The target is an HTH cro/C1-type domain-containing protein from Streptosporangiaceae.

Target sequence: MHTTTATTRPAIRLRRSQWDRRMNEKGLTTALARAEAIGVSRWTVGRIESGEMRPGEHFIAAVLLARPDMKFEELFEVVEESS

Starting binder sequence: DDDEEEEDEDDDFFEKNLSDEEEKRAMMYLYKALMEVREAYREYIRSGESTGKLEAALRILERFYKRFYNKLRRRRRRRRRRRRRRRKKKKLKH

Co-folded model of the target and the binder:
Amino acid sequence: MHTTTATTRPAIRLRRSQWDRRMNEKGLTTALARAEAIGVSRWTVGRIESGEMRPGEHFIAAVLLARPDMKFEELFEVVEESS
Amino acid sequence: DDDEEEEDEDDDFFEKNLSDEEEKRAMMYLYKALMEVREAYREYIRSGESTGKLEAALRILERFYKRFYNKLRRRRRRRRRRRRRRRKKKKLKH
Repeated sequence: MHTTTATTRPAIRLRRSQWDRRMNEKGLTTALARAEAIGVSRWTVGRIESGEMRPGEHFIAAVLLARPDMKFEELFEVVEESS
Repeated sequence: DDDEEEEDEDDDFFEKNLSDEEEKRAMMYLYKALMEVREAYREYIRSGESTGKLEAALRILERFYKRFYNKLRRRRRRRRRRRRRRRKKKKLKH
């Protein structure tokens, strides 16, 4: 019911379940703790976790800089979004 | 004009002052992400698996890398201009 147009665009989204699991393994259970660990604002982490904001180049770089043990494909995925 | 809009969409997100070293590391890890997806793409090609999502990821990450690089170039250019102005100010006071 949302849109009658079939046009979609690829976008990068956070893999929320994997993100939560990998952060929780390190004891980072709140958006504040996660934000402090990767050096971005708590509000940005919260918006990306909720899907209100798409991860951009700085968020991706900050995560991989703080967690070089993680791969891009573990934490992010490409989805098709309605436009 | 579209490039400027896309490059500035992170202003509220990235109000941090990055040092030159932090900028280089951020570029390195964004490049690393791009290389990881490229390697996965090559592997999927060799095995005959579907590559459509990996191709999309490559296009997006290449765009992100270019945006980040151009933003850092503009910041470095502005810093160099400010340093030159400070040096001229110091010289005039002698």

All structures and binding effects described here are computed predictions, and none comes from an experiment.

## Mutant 1: A33->H

A33, in the binder's second helix, rests against the target's F72. With histidine there, the design is predicted to bind worse than the start, and the model cannot place it confidently. A polar ring may simply be too large for the space that a methyl group fills.

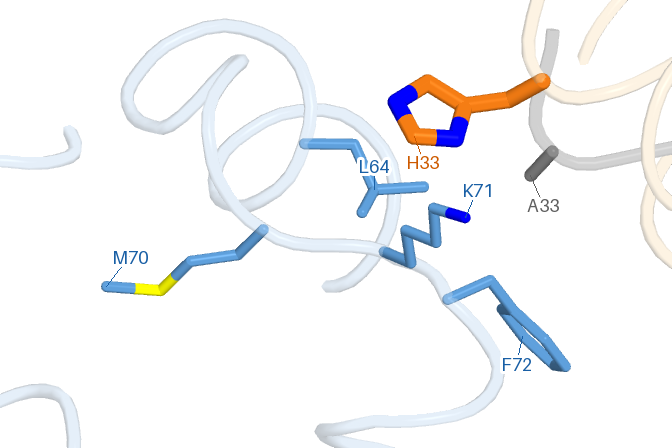
A33->H beside target L64, M70, K71 and F72, with the old side chain gray, the new one orange and target residues blue. These views use one predicted model apiece and draw its polar contacts as dashes; the text goes by what most predictions agree on, which may be fewer bonds.

## Mutant 2: L61->Y

In the binder's third helix, L61 packs against target I12 and F72. Tyrosine is predicted to weaken binding, and no reliable pose emerges. Its rigid ring and hydroxyl probably suit this hydrophobic patch less well than leucine does.

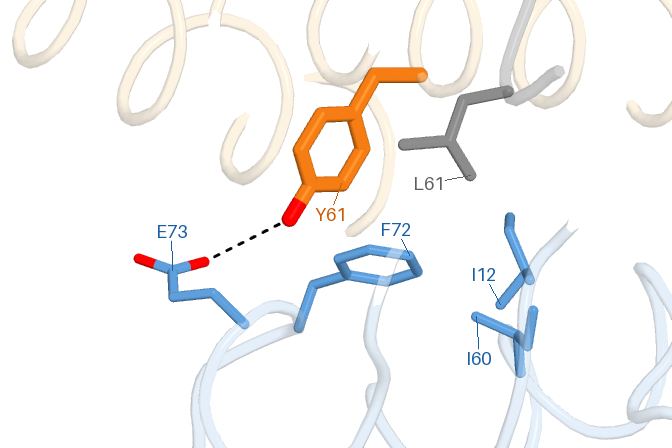
L61->Y with target I12, I60, F72 and E73.

## Mutant 3: F64->N

One turn further along, binder F64 lies across target G56, E57 and I60. The asparagine mutant is predicted to bind more weakly, with an uncertain placement. Glycine has no side chain and leaves a surface that a flat ring can cover, which a short, polar amide likely cannot do.

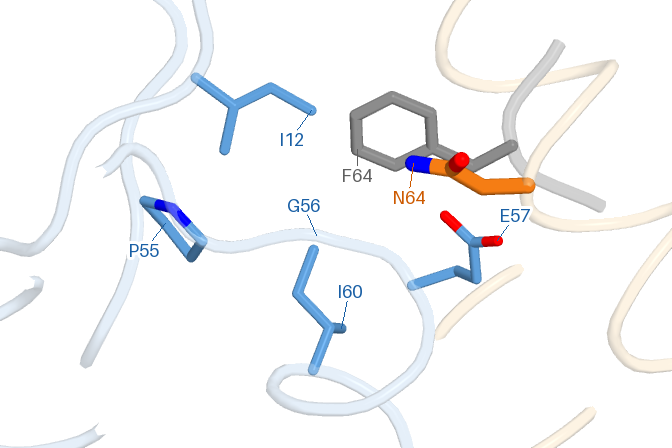
F64->N with target I12, P55, G56, E57 and I60.

## Mutant 4: A57->V/R67->M

Both positions belong to the binder's third helix. A57 grazes target V78, while R67 packs against target E57 and forms a salt bridge with it. The pair is computed to be unfavorable, leaving the starting design in place. No dependable pose is found. Methionine cannot keep the salt bridge, a plausible cost, though the valine could also contribute.

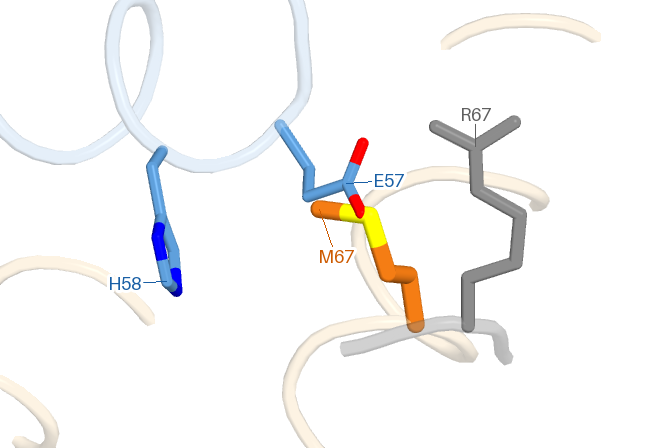
R67->M near target E57 and H58, with the mutant overlaid on the earlier design's pose.

## Mutant 5: K32->R/A40->T

In the binder's second helix, K32 has no lasting contact with the target and A40 only brushes target E73. This mutant is predicted to bind far more tightly and becomes the best design so far, so both mutations carry forward. T40 now hydrogen bonds to target E73, while R32 still has no steady partner. A hydroxyl within reach of a carboxylate is the likelier explanation, but neither mutation is tested alone.

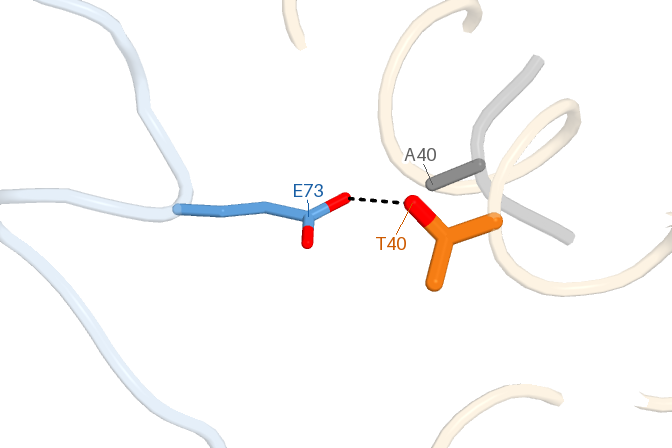
A40->T next to target E73.

## Mutant 6: A57->F/F64->T

In the best design so far, binder A57 packs against target V78, and binder F64 against target I12, G56, E57 and I60. Changing both is predicted to diminish binding sharply, and the complex no longer settles into a credible arrangement. Threonine offers little of the ring's surface and is a poor helix former, while phenylalanine may overcrowd position 57.

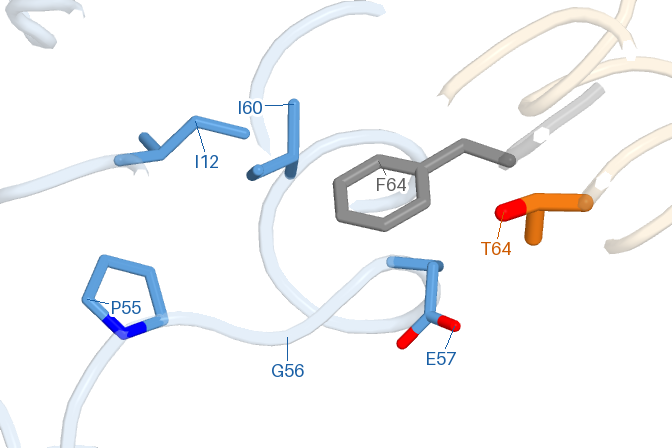
F64->T with target I12, P55, G56, E57 and I60.

## Mutant 7: D10->F/K53->F

D10, in the binder's first helix, sits near the similarly charged target E57, and K53 in the third helix barely reaches target V78. The double mutant is predicted to bind much worse. F53 packs against target V78, and F10 finds no stable contact. Removing a repulsion and adding packing would ordinarily help, so the contacts do not explain this result.

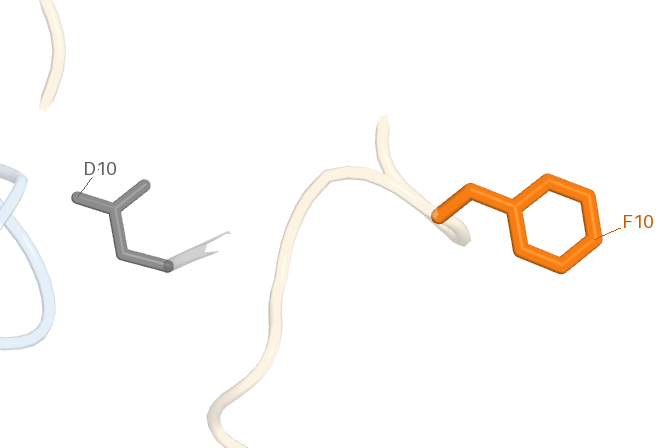
D10->F, with the old binder overlaid on the new pose and no target residue near enough to draw.

## Mutant 8: F13->L/F64->H

Binder F13, in the first helix, lightly touches target V40, while binder F64 covers target I12, G56, E57 and I60. Together the mutations are predicted to weaken binding greatly, and the pose becomes unreliable. Histidine keeps a ring but is smaller and more polar. Given its more extensive contacts, position 64 is the stronger suspect.

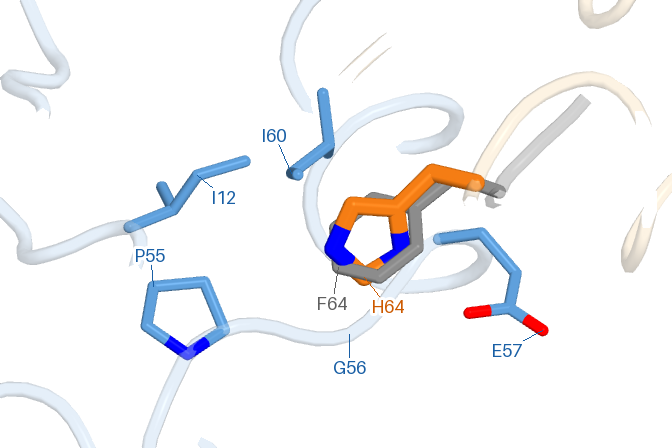
F64->H with target I12, P55, G56, E57 and I60.

## Mutant 9: D3->K/E36->K

D3 lies in a loop at the binder's N-terminus, with no regular target contact. E36, in the second helix, packs against target K71 and hydrogen bonds to the backbone of target F72. The two charge reversals are computed to be highly unfavorable, with no trustworthy pose. Lysine at 36 probably loses the hydrogen bond and brings a positive charge up to the target's own lysine.

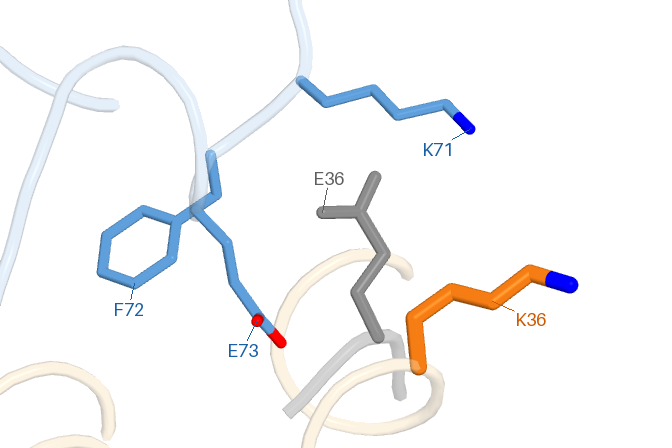
E36->K near target K71, F72 and E73, with the mutant overlaid on the earlier design's pose.

## Mutant 10: Y29->A/L54->S

Y29 in the binder's second helix packs against target L64, L65 and P68, whereas L54 in the third makes no consistent contact. The mutant is predicted to bind better and takes over as the best design so far. A29 still touches target L64 and L65, and S54 remains without a partner. Binder E36 gains packing against target F72 and E73, plus a hydrogen bond to the E73 backbone. Losing the bulky tyrosine may let the helix sit closer, although a role for the serine cannot be excluded.

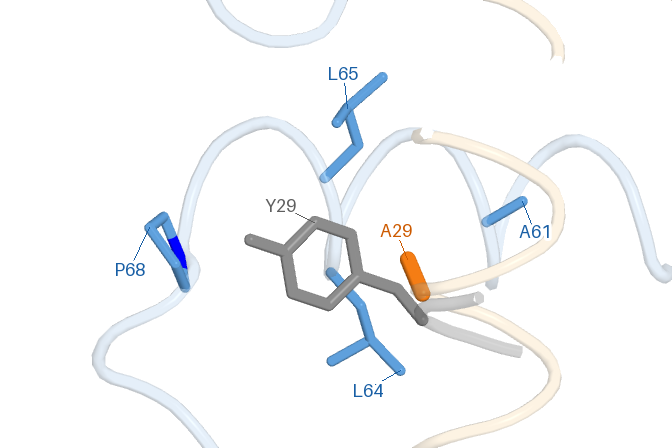
Y29->A with target A61, L64, L65 and P68.

## Mutant 11: E15->I/A26->L

Binder E15, in a loop after the first helix, packs against target V40 and S41. A26, in the second helix, just reaches target A61 and L65. Binding is predicted to be far weaker, and the model gives no convincing placement. Isoleucine could disturb the loop or leucine could crowd the interface, and this mutant alone cannot separate the two.

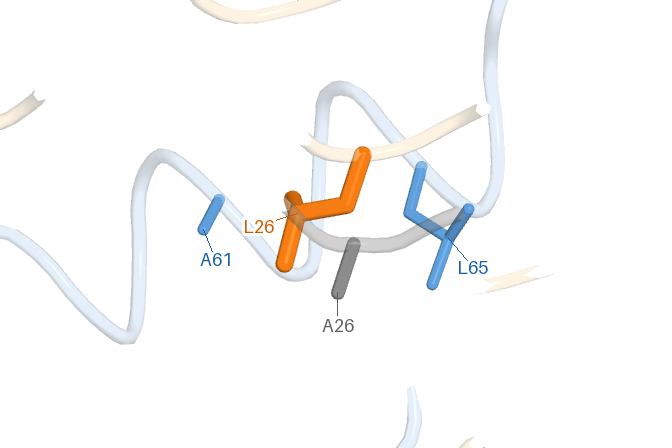
A26->L facing target A61 and L65.

## Mutant 12: F13->V/K53->R

Binder F13 now packs against target H58, and binder K53 skims target V78. Predicted binding is essentially unchanged, so neither mutation is kept. V13 touches target V40, H58 and F59, and its backbone hydrogen bonds to that of target S41. R53 hydrogen bonds to the backbone of target V78. These contacts may lie too near the edge of the interface to add much.

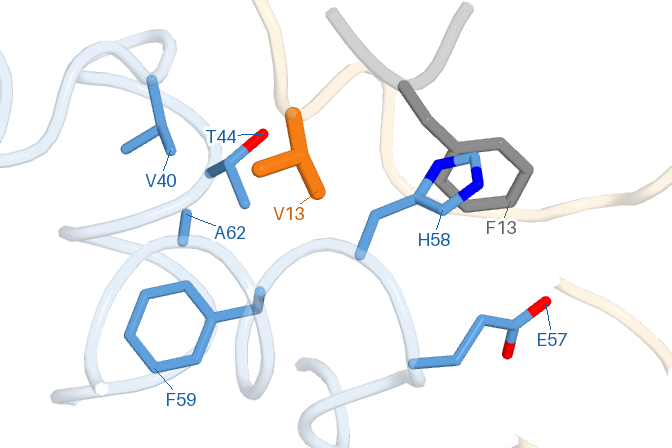
F13->V with target V40, T44, E57, H58, F59 and A62.

## Mutant 13: E22->L/A33->V

Along the binder's second helix, E22 makes slight contact with target L65, and A33 sits against target F72. This pair is predicted to diminish binding severely, and the pose is left unresolved. Valine, like the earlier histidine, is larger than alanine, so a shortage of room at 33 would fit both mutants. The effect of L22 is unknown.

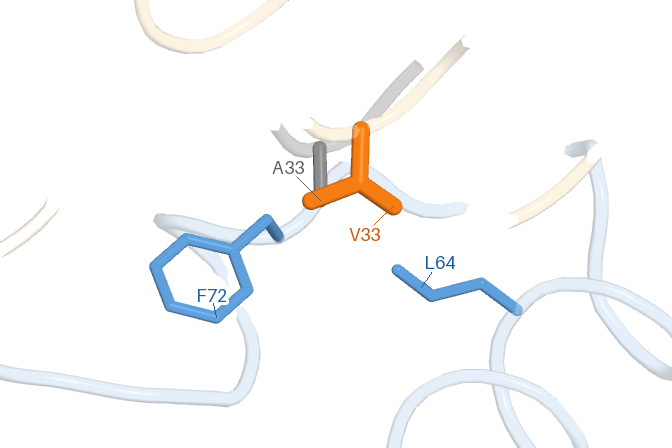
A33->V beside target L64 and F72.

## Mutant 14: F64->H

Histidine returns, this time alone, replacing the binder phenylalanine that packs against target G56, E57 and I60. The mutant is predicted to bind far more weakly. H64 keeps contact with target G56 and E57 and even hydrogen bonds to E57, but it no longer reaches target I60. Binder L61 also loses target I12, and binder E36 stops packing against target E73. The hydrogen bond apparently cannot replace hydrophobic coverage, a reading that also fits the asparagine and threonine mutants.

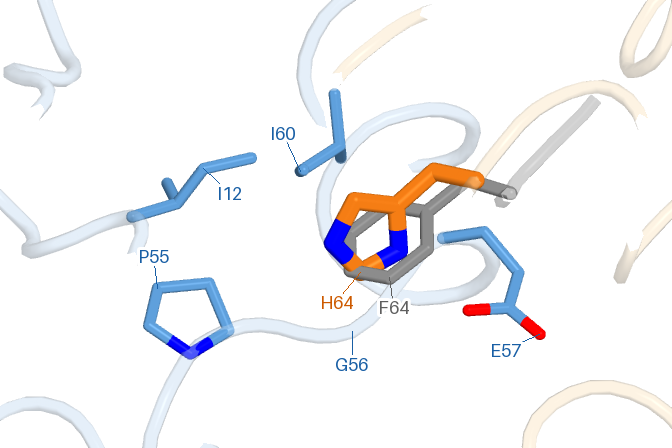
F64->H on its own, with target I12, P55, G56, E57 and I60.

## Mutant 15: F13->P/L30->H

Binder F13 leans on target H58, and L30 in the binder's second helix on target I60. The combination is computed to be strongly unfavorable. The binder shifts, with P13 holding no steady contact and H30 moving onto target A61, A62 and L65. Binder A33 trades target F72 for A61 and L65, and binder L34 picks up target A61. Binder R25 and A29 let go of target L65 and L64, respectively. A polar ring at 30 may dislodge the second helix, and proline may distort the first.

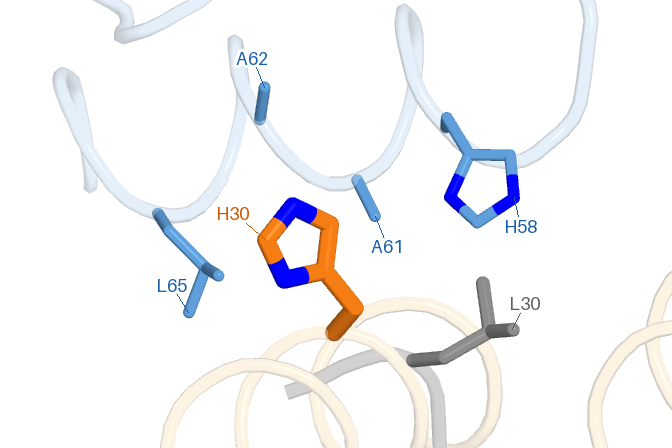
L30->H with target H58, A61, A62 and L65, the old binder overlaid on the new pose.

## Mutant 16: E15->F/K71->I

Binder E15 contacts target V40 and S41, and the binder's K71, in the third helix, forms a salt bridge with target E57. The mutant is predicted to bind worse. F15 packs against target H58, which binder F14 gives up, and binder F13 gains target V40. I71 only grazes target E57 and H58. Losing the salt bridge is a likely cost, but the rearrangement around position 15 may matter too.

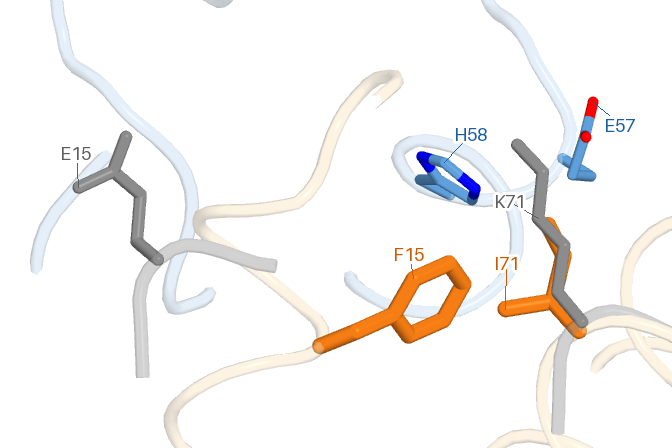
E15->F/K71->I near target E57 and H58, with the old binder overlaid on the new pose.

## Mutant 17: A26->L

Binder A26, which scarcely touches target A61 and L65, is now mutated with E15 left intact. Leucine is predicted to boost binding, and this becomes the best design so far. L26 packs against target A61, A62 and L65, probably filling space over a hydrophobic helix face where the small alanines leave room. Mutant 11 differs only by E15->I, which points to that mutation as the source of its predicted loss.

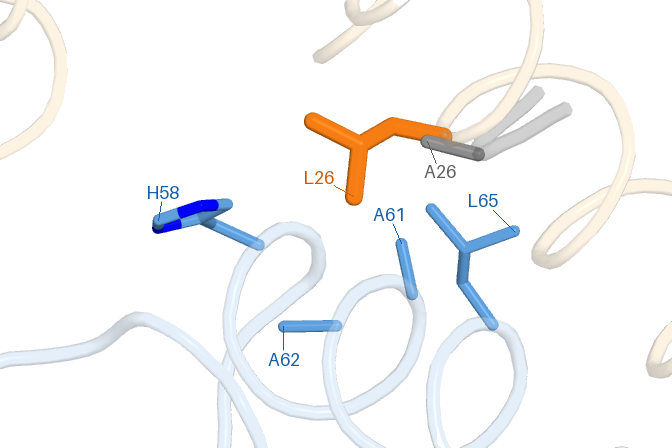
A26->L with target H58, A61, A62 and L65.

## Mutant 18: A29->V/E36->L

Binder A29 packs against target A61, L64 and L65. Binder E36 touches target K71, hydrogen bonds to the backbone of target F72, and lies near the negative charge of target E73. The mutations are predicted to weaken binding drastically, and no well-defined pose remains. Leucine removes a possible repulsion, but its side chain cannot form the hydrogen bond. Valine may also be too bulky at 29, as tyrosine may have been.

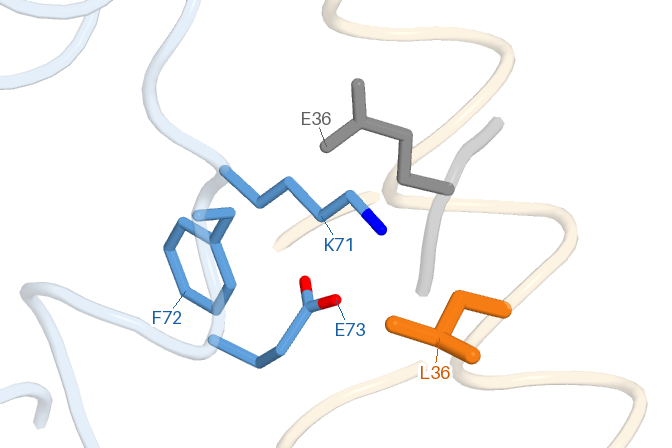
E36->L with target K71, F72 and E73.

## The final design

Mutant 17 is the best overall, carrying A26->L/Y29->A/K32->R/A40->T/L54->S. It is predicted to bind far better than the start, with a confidently modelled interface.

Final binder sequence: DDDEEEEDEDDDFFEKNLSDEEEKRLMMALYRALMEVRETYREYIRSGESTGKSEAALRILERFYKRFYNKLRRRRRRRRRRRRRRRKKKKLKH

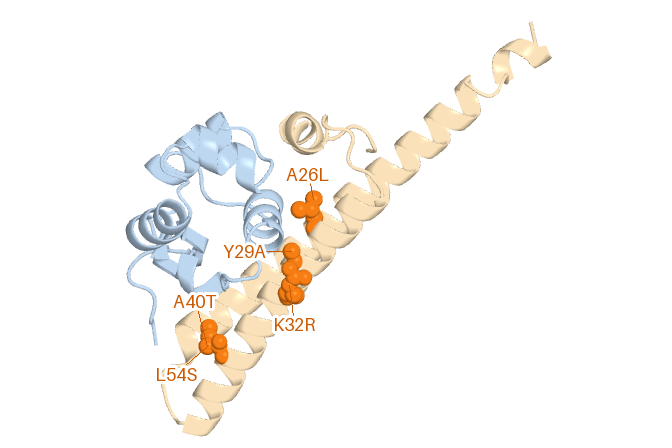
The final complex, with the target pale blue, the binder pale orange and side chains that differ from the start as orange spheres.

## What this target wants

The predictions favor a hydrophobic interface built on the binder's second and third helices. In the second, leucine at 26 covers target A61, A62 and L65, and L30 meets target I60. Alanine appears to suit 29, against target L64 and L65, and 33, against target F72, with R25 and V37 packing on either side. In the third, binder A56, I60 and L61 cover the target's P10 to I12 strand. Phenylalanine is preferred at 64, over target G56, E57 and I60, and binder F68 extends the packing to target H58.

Polar partners complete the modelled interface: binder E36 for the backbone of target F72, T40 for target E73, and the positive R67 and K71 for target E57. The evidence for these comes from paired mutations and is less certain.

The predictions argue against polar residues at binder position 64, tyrosine at 61, larger side chains at 33, and isoleucine in place of E15. More tentatively, they discourage bulk at 29, histidine at 30, and giving up the hydrogen bond at 36 or the salt bridges to target E57.